# A helical minibinder against a bacterial 2Fe-2S ferredoxin domain

A phenylalanine ends the chain of this target, a bacterial 2Fe-2S ferredoxin-type domain, and lends an aromatic ring to a site otherwise made of cysteine-bearing loops and an acidic helical stretch. The starting binder, 70 residues long, laid two helices across that site. All structures and effects described here were computed, with each verdict resting on how a predicted interface scored and none on an assay.

Target sequence: MSRLTIVSVDGAAVDLDVADGMSVMKAAVNNRVRGIVGECGGGMQCSTCHVYVDEANTIALPPISEDEEEMLEATAAPRTAHSRLSCQLRCSAATDGLLVHAPATQF

Starting binder: HFLRREIEELRREMVRTFNRDMRRMYERFMEENPDASPEAIRRLMELMRRMARVNVRLFEREVRRRLAAQ

Co-folded model of the target and the binder:
Amino acid sequence: MSRLTIVSVDGAAVDLDVADGMSVMKAAVNNRVRGIVGECGGGMQCSTCHVYVDEANTIALPPISEDEEEMLEATAAPRTAHSRLSCQLRCSAATDGLLVHAPATQF
Amino acid sequence: HFLRREIEELRREMVRTFNRDMRRMYERFMEENPDASPEAIRRLMELMRRMARVNVRLFEREVRRRLAAQ
């Protein structure tokens, strides 16, 4: 189990305890967190699971793959240096305390 | 020839699943925005076109991977 915090664009924070191996996207969808959609189900055919990793983040995350890099250019909200596709972020003891922000829109 | 057929099948599946996902995205958008302006709809369509272009590039990369495995 690891703690995940998702902050929506209106500033509301949702704190989740997430099973190891579950993606940030899946945890958000399972808990009906606003602003994360994941229309393709995590298959990298869409960008609707876009999130911003908190600017103060110190958690080591996997490098952005070539496929993820390309899909991040097709997000509705602006891509920043902190952008990830949340389906590509898996929760574990190593991500305990991860904080991400939902963008203003996914469409 | 047999590889060509396999590649064509892969392409058709990618197109089918992408179109299904985009149709669901459009439906969700219209449900949440029943009075969406023409401009908002144009922005959604442009986003879908951007995603489609990315999917083509990802498909081409997958084809290269399979050819390299031959």

Each round made two replacements in the binder and was compared with the baseline, the best design up to that point.

## Round 1: F18S and M25K

In the binder's first helix, Phe18 grazed the target's Gln45, while Met25 rested against its Glu39 and Phe107. The pair of replacements ranked far lower, and no reliable binding pose emerged. Burying a lysine charge beside an aromatic ring may have been costly, but so may the loss of Phe18's bulk.

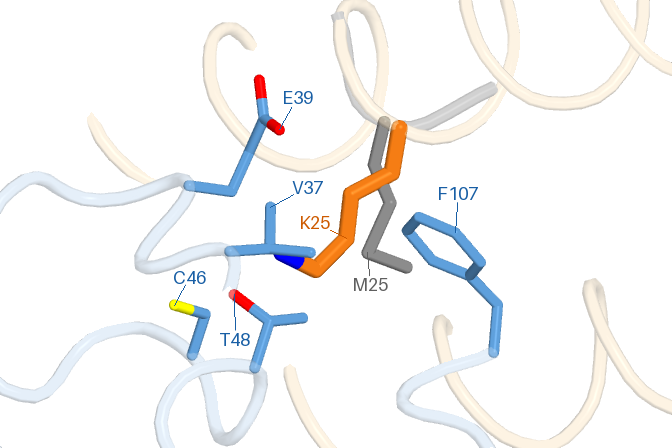
M25K, with the variant laid onto the earlier pose near target Val37, Glu39 and Phe107, showing the old side chain in gray, the new one in orange and target residues in blue. These views use one predicted model apiece and draw its polar contacts as dashes; some don't hold up in repeat predictions, and the text doesn't count them.

## Round 2: M14E and L47F

Met14, in the first helix, made a backbone hydrogen bond with the target's Gln45; Leu47, in the second, lay against its Thr75, Ala76 and Phe107. The predicted effect was neutral, so the baseline stood. Glu14 added a hydrogen bond to Gln45, and Phe47 kept leucine's partners, suggesting that this patch had room for a ring.

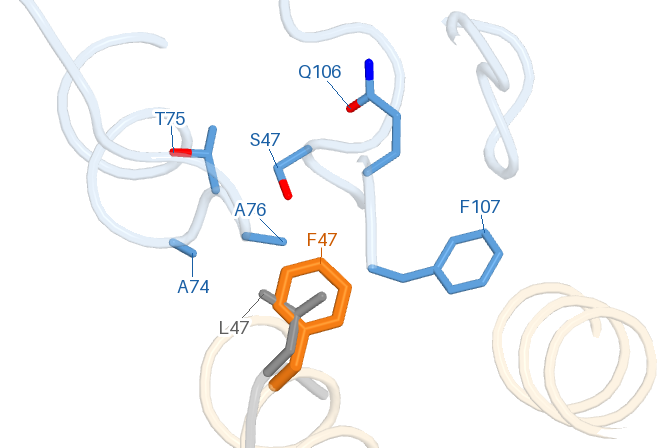
L47F beside target Thr75, Ala76 and Phe107.

## Round 3: N55D and L58R

On the second helix, Asn55 hydrogen-bonded to the backbone of the target's Gln45, and Leu58 leaned on its Asp67 and Glu70. Replacing both was predicted to diminish binding severely, leaving the pose uncertain. Aspartate lacks asparagine's hydrogen-bond donor and brings negative charge to an acidic site, a plausible cause, although arginine may also have fitted poorly.

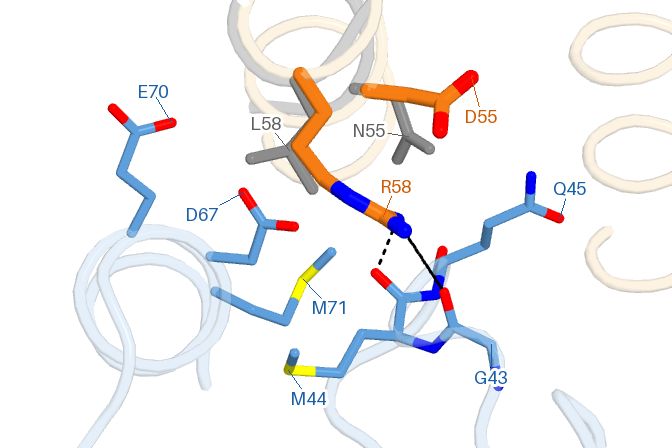
L58R and N55D near target Met44, Gln45, Asp67 and Glu70.

## Round 4: L47F and L58P

Leu47, over the target's Thr75, Ala76 and Phe107, again became phenylalanine, and Leu58, next to its Asp67 and Glu70, became proline. This variant was far inferior by the score and could not be placed with confidence. Since Phe47 had been tolerated in round 2, suspicion fell on proline, which interrupts a helix's backbone hydrogen bonding.

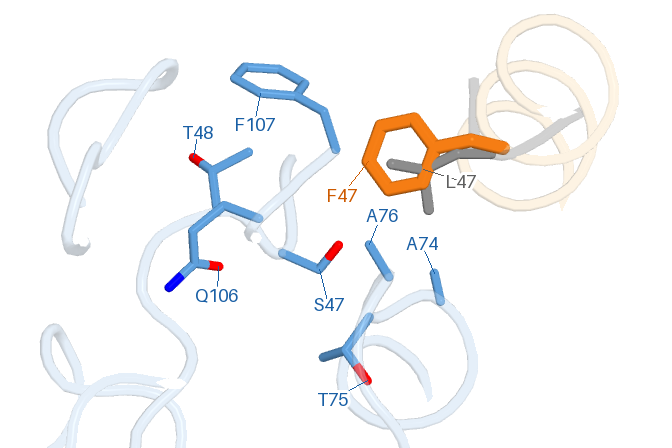
L47F among target Thr48, Thr75, Ala76 and Phe107.

## Round 5: D21R and L58H

Asp21 of the first helix touched the target's Cys40, and Leu58 its Asp67 and Glu70. The variant ranked level with the baseline and was not kept. Arg21 met Glu39 and Cys40 and hydrogen-bonded to Gln45, while His58 bonded to Glu70 and the backbones of Met44 and Asp67. These gains may have been offset elsewhere, as binder Thr17 lost its bond to Gln45 and Arg57 its salt bridge to Glu70.

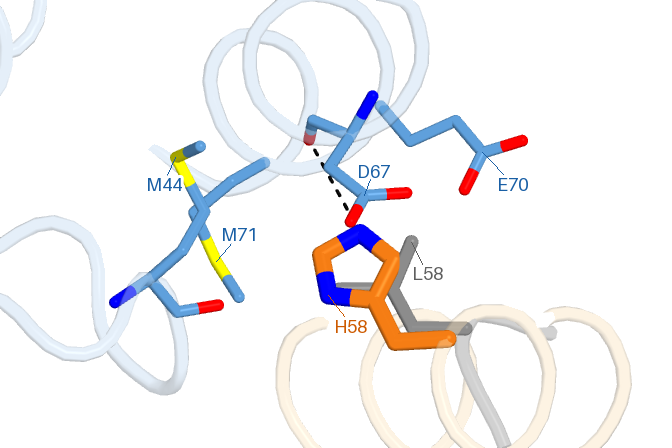
L58H beside target Met44, Asp67 and Glu70.

## Round 6: M14L and M25E

Met14 had its backbone bond with the target's Gln45, and Met25 covered its Glu39 and Phe107. The predicted effect was strongly negative, with no dependable pose. A glutamate at position 25 would probably repel Glu39 and make a poor partner for Phe107, though a contribution from Leu14 could not be excluded.

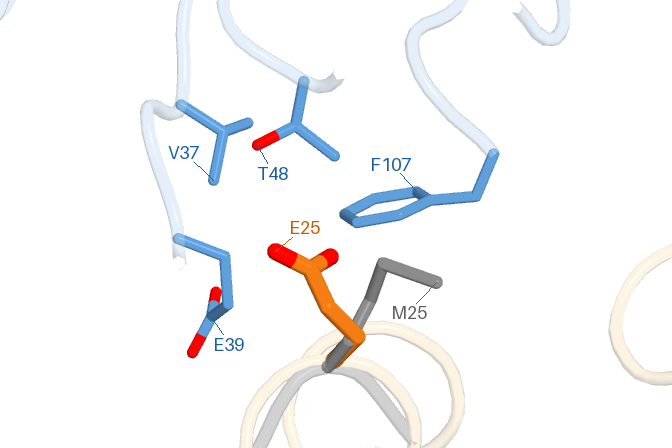
M25E, with the variant laid onto the earlier pose near target Val37, Glu39, Thr48 and Phe107.

## Round 7: N55Q and L58A

These replacements lengthened Asn55, which held the backbone of the target's Gln45, and shortened Leu58, which lay along its Asp67 and Glu70. The design ranked much lower, and its placement was unresolved. Glutamine keeps the amide but may overshoot a closely spaced hydrogen bond, while alanine gives up most of leucine's packing surface. Either could have been responsible.

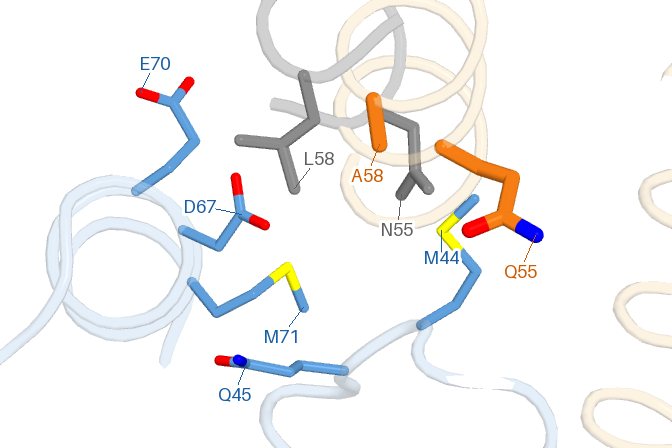
N55Q and L58A near target Met44, Gln45, Asp67 and Glu70.

## Round 8: R28W and L58Y

Arg28, in the first helix, formed a salt bridge with the target's Glu39 and lay against its Val37 and Phe107; Leu58 adjoined its Asp67 and Glu70. The two aromatic replacements were predicted to diminish binding greatly and yielded no trustworthy pose. Tryptophan could not supply the salt bridge, and either large ring may have crowded the interface.

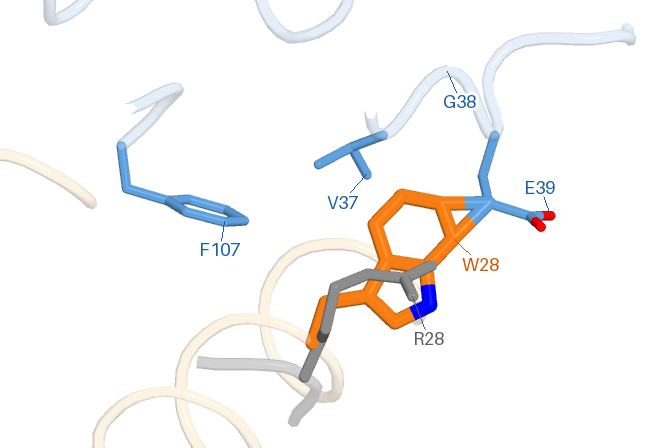
R28W beside target Val37, Glu39 and Phe107.

## Round 9: R24H and R57K

Arg24, in the first helix, engaged the target's Glu39 through a salt bridge and a bond to its backbone. Arg57, in the second, both touched and ion-paired with the target's Glu70. The variant was superior by the score and became the baseline. His24 only brushed Glu39, but binder Met25 gained a backbone hydrogen bond with that residue, and Lys57 preserved the bridge to Glu70. The contacts did not clearly explain the gain.

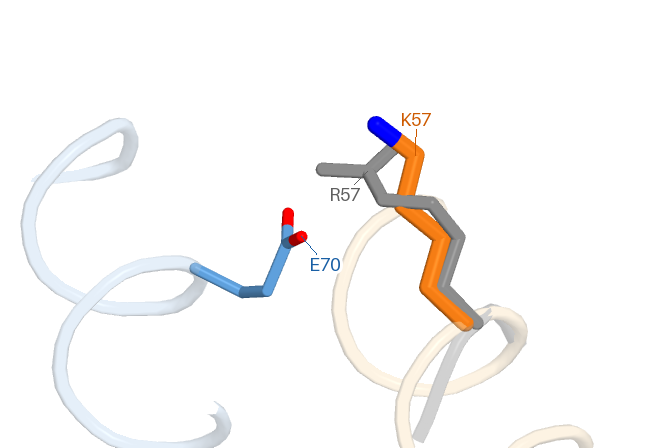
R57K opposite target Glu70.

## Round 10: F2S and K57R

Phe2, near the binder's amino terminus, had no lasting target contact, and Lys57 paired with the target's Glu70. The predicted effect was negative, and both replacements were dropped. Arg57 still bridged to Glu70, but binder Asp21 lost touch with Cys40, and Arg28 with Phe107. Together with round 9, this hinted at a preference for lysine, although Ser2 might have acted indirectly through the fold.

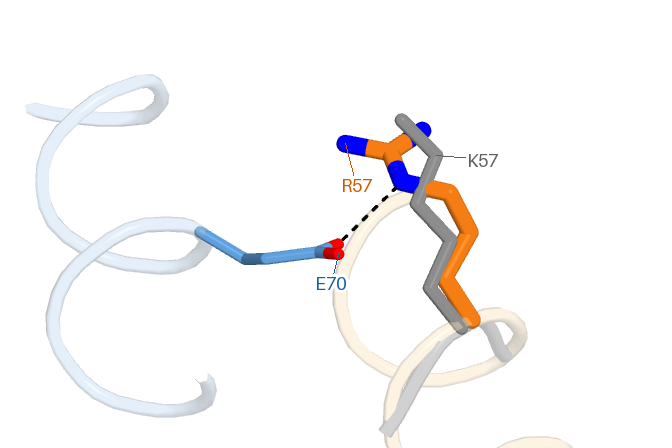
K57R opposite target Glu70.

## Round 11: R28G and L47Y

Arg28 bridged to the target's Glu39 and touched its Phe107, while Leu47 met its Thr75, Ala76 and Phe107. The pair ranked far below the baseline, without a convincing pose. As in round 8, the salt bridge was forfeited, and glycine also tends to weaken helices. Tyrosine's hydroxyl may have been an added burden where phenylalanine had fitted.

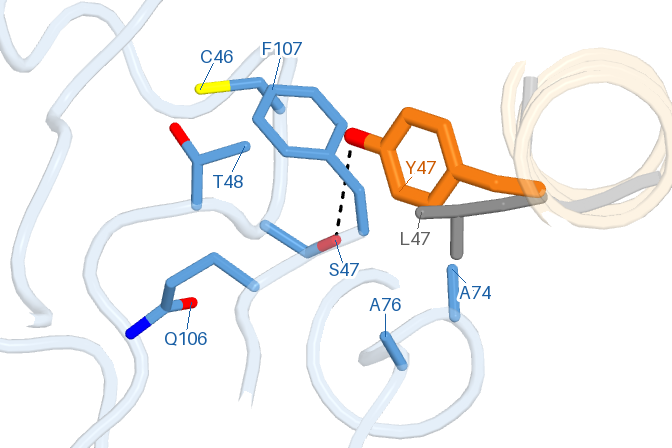
L47Y near target Thr48, Ala74, Ala76 and Phe107.

## Round 12: D21T and M25L

Asp21 sat against the target's Cys40; Met25 contacted its Glu39 and Phe107 and shared a backbone bond with the former. These replacements were predicted to boost binding, and both entered the baseline. Thr21 touched Glu39 and Cys40, and Leu25 reached Thr48 as well as Glu39 and Phe107. Elsewhere, binder Phe18 gained packing and a backbone bond with Gln45, and Leu58 met Met44, though Leu44 left Phe107. Removing a negative charge near Glu39 and improving the nonpolar fit could both have helped.

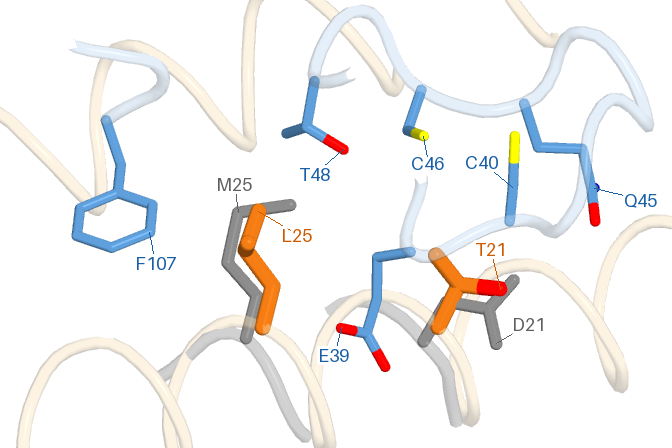
M25L and D21T against target Glu39, Cys40, Thr48 and Phe107.

## Round 13: M14R and H24R

Met14 still had its backbone bond with the target's Gln45, and His24 by now touched and hydrogen-bonded to its Glu39. With arginine at both positions the design ranked higher, making it the new baseline. Arg14 kept the backbone bond, and Arg24 lay against Glu39 without a salt bridge. No new contact accounted for the gain, but extra positive charge may have suited the acidic target.

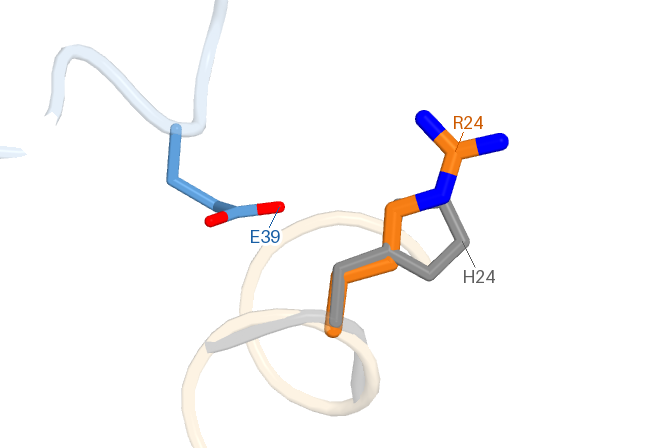
H24R beside target Glu39.

## Round 14: E32F and R61F

Glu32, in the first helix, scarcely reached the target's Phe107; Arg61, in the second, formed salt bridges with its Glu66, Asp67 and Glu70. The variant proved inferior by the score and was set aside. Phe32 settled against Phe107, Phe61 touched Glu66 and Glu70, and binder Arg64 and Arg65 picked up bridges to Glu66. These apparently failed to repay the loss of Arg61's ion pairs, Arg14's bond with Gln45 and Arg28's packing with Val37 and Phe107.

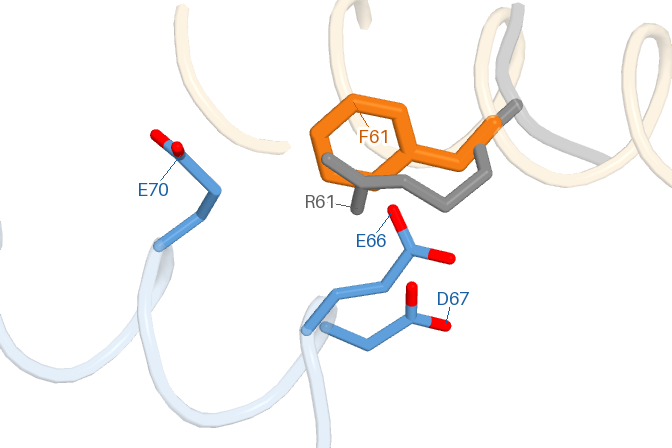
R61F facing target Glu66, Asp67 and Glu70.

## Round 15: R14L and L25Q

Arg14 made the backbone bond with the target's Gln45, and Leu25 nestled against its Thr48 and Phe107. The predicted effect was sharply negative. Leu14 retained the bond, and Gln25 touched Glu39 and Phe107 but not Thr48. Binder Arg24 gained a bridge to Glu39, while Leu47 lost Thr75. A polar residue at position 25 again accompanied a steep fall, suggesting a need for hydrophobicity there, though Leu14 was also present, as in round 6.

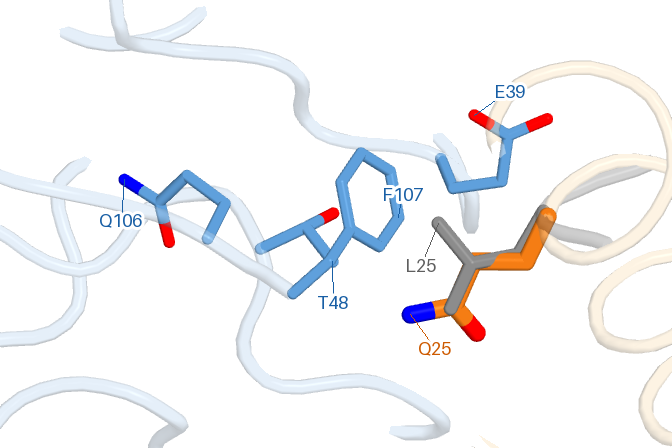
L25Q near target Glu39, Thr48 and Phe107.

## Round 16: R23G and L58I

Arg23, in the first helix, had no persistent target partner, whereas Leu58 contacted the target's Met44, Asp67 and Glu70. The ranking was essentially unchanged, and the baseline remained. Gly23 stayed clear of the target, and Ile58 kept only Asp67. As with histidine earlier, a side chain of roughly leucine's size seemed sufficient at position 58.

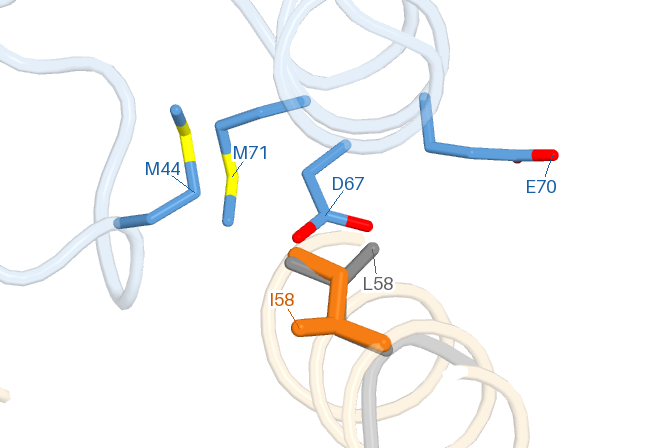
L58I beside target Met44, Asp67 and Glu70.

## The final design

The best design came from round 13 and differed from the start by M14R, D21T, M25L and R57K, position 24 having returned to arginine. It ranked far higher than the starting binder, and its interface was predicted with confidence.

Final binder: HFLRREIEELRRERVRTFNRTMRRLYERFMEENPDASPEAIRRLMELMRRMARVNVKLFEREVRRRLAAQ

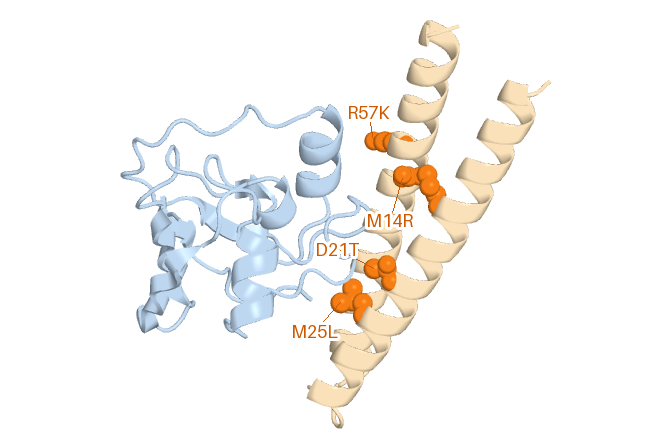
The final complex, with the target in pale blue, the binder in pale orange and side chains that differ from the start as orange spheres.

## What this target wants from a binder

Because replacements came in pairs, the preferences at individual positions remained inferences. Around the target's Phe107, the predictions favored nonpolar surface from binder Leu25, Phe29 and Leu47, with Arg28 alongside bridging to Glu39. Along the target's Cys40 to Cys46 loop, they favored a small neutral residue such as Thr21 and retention of Asn55, which held Gln45 together with Arg14, Thr17 and Phe18. Facing the target's Glu66, Asp67 and Glu70, they favored positive charge from Lys57 and Arg61, with a medium-sized side chain at position 58. Binder Arg50, Met51, Val54 and Arg65 completed the second helix's contacts but were never varied.

The predictions disfavored designs with polar or charged residues at position 25, leucine at 14, or the loss of Arg28, Asn55 or Arg61, as well as those with proline, alanine or a long or bulky side chain at 58. Additional hydrogen bonds alone did not secure a higher rank; the favored design combined nonpolar packing around Phe107 with basic side chains facing the target's acids.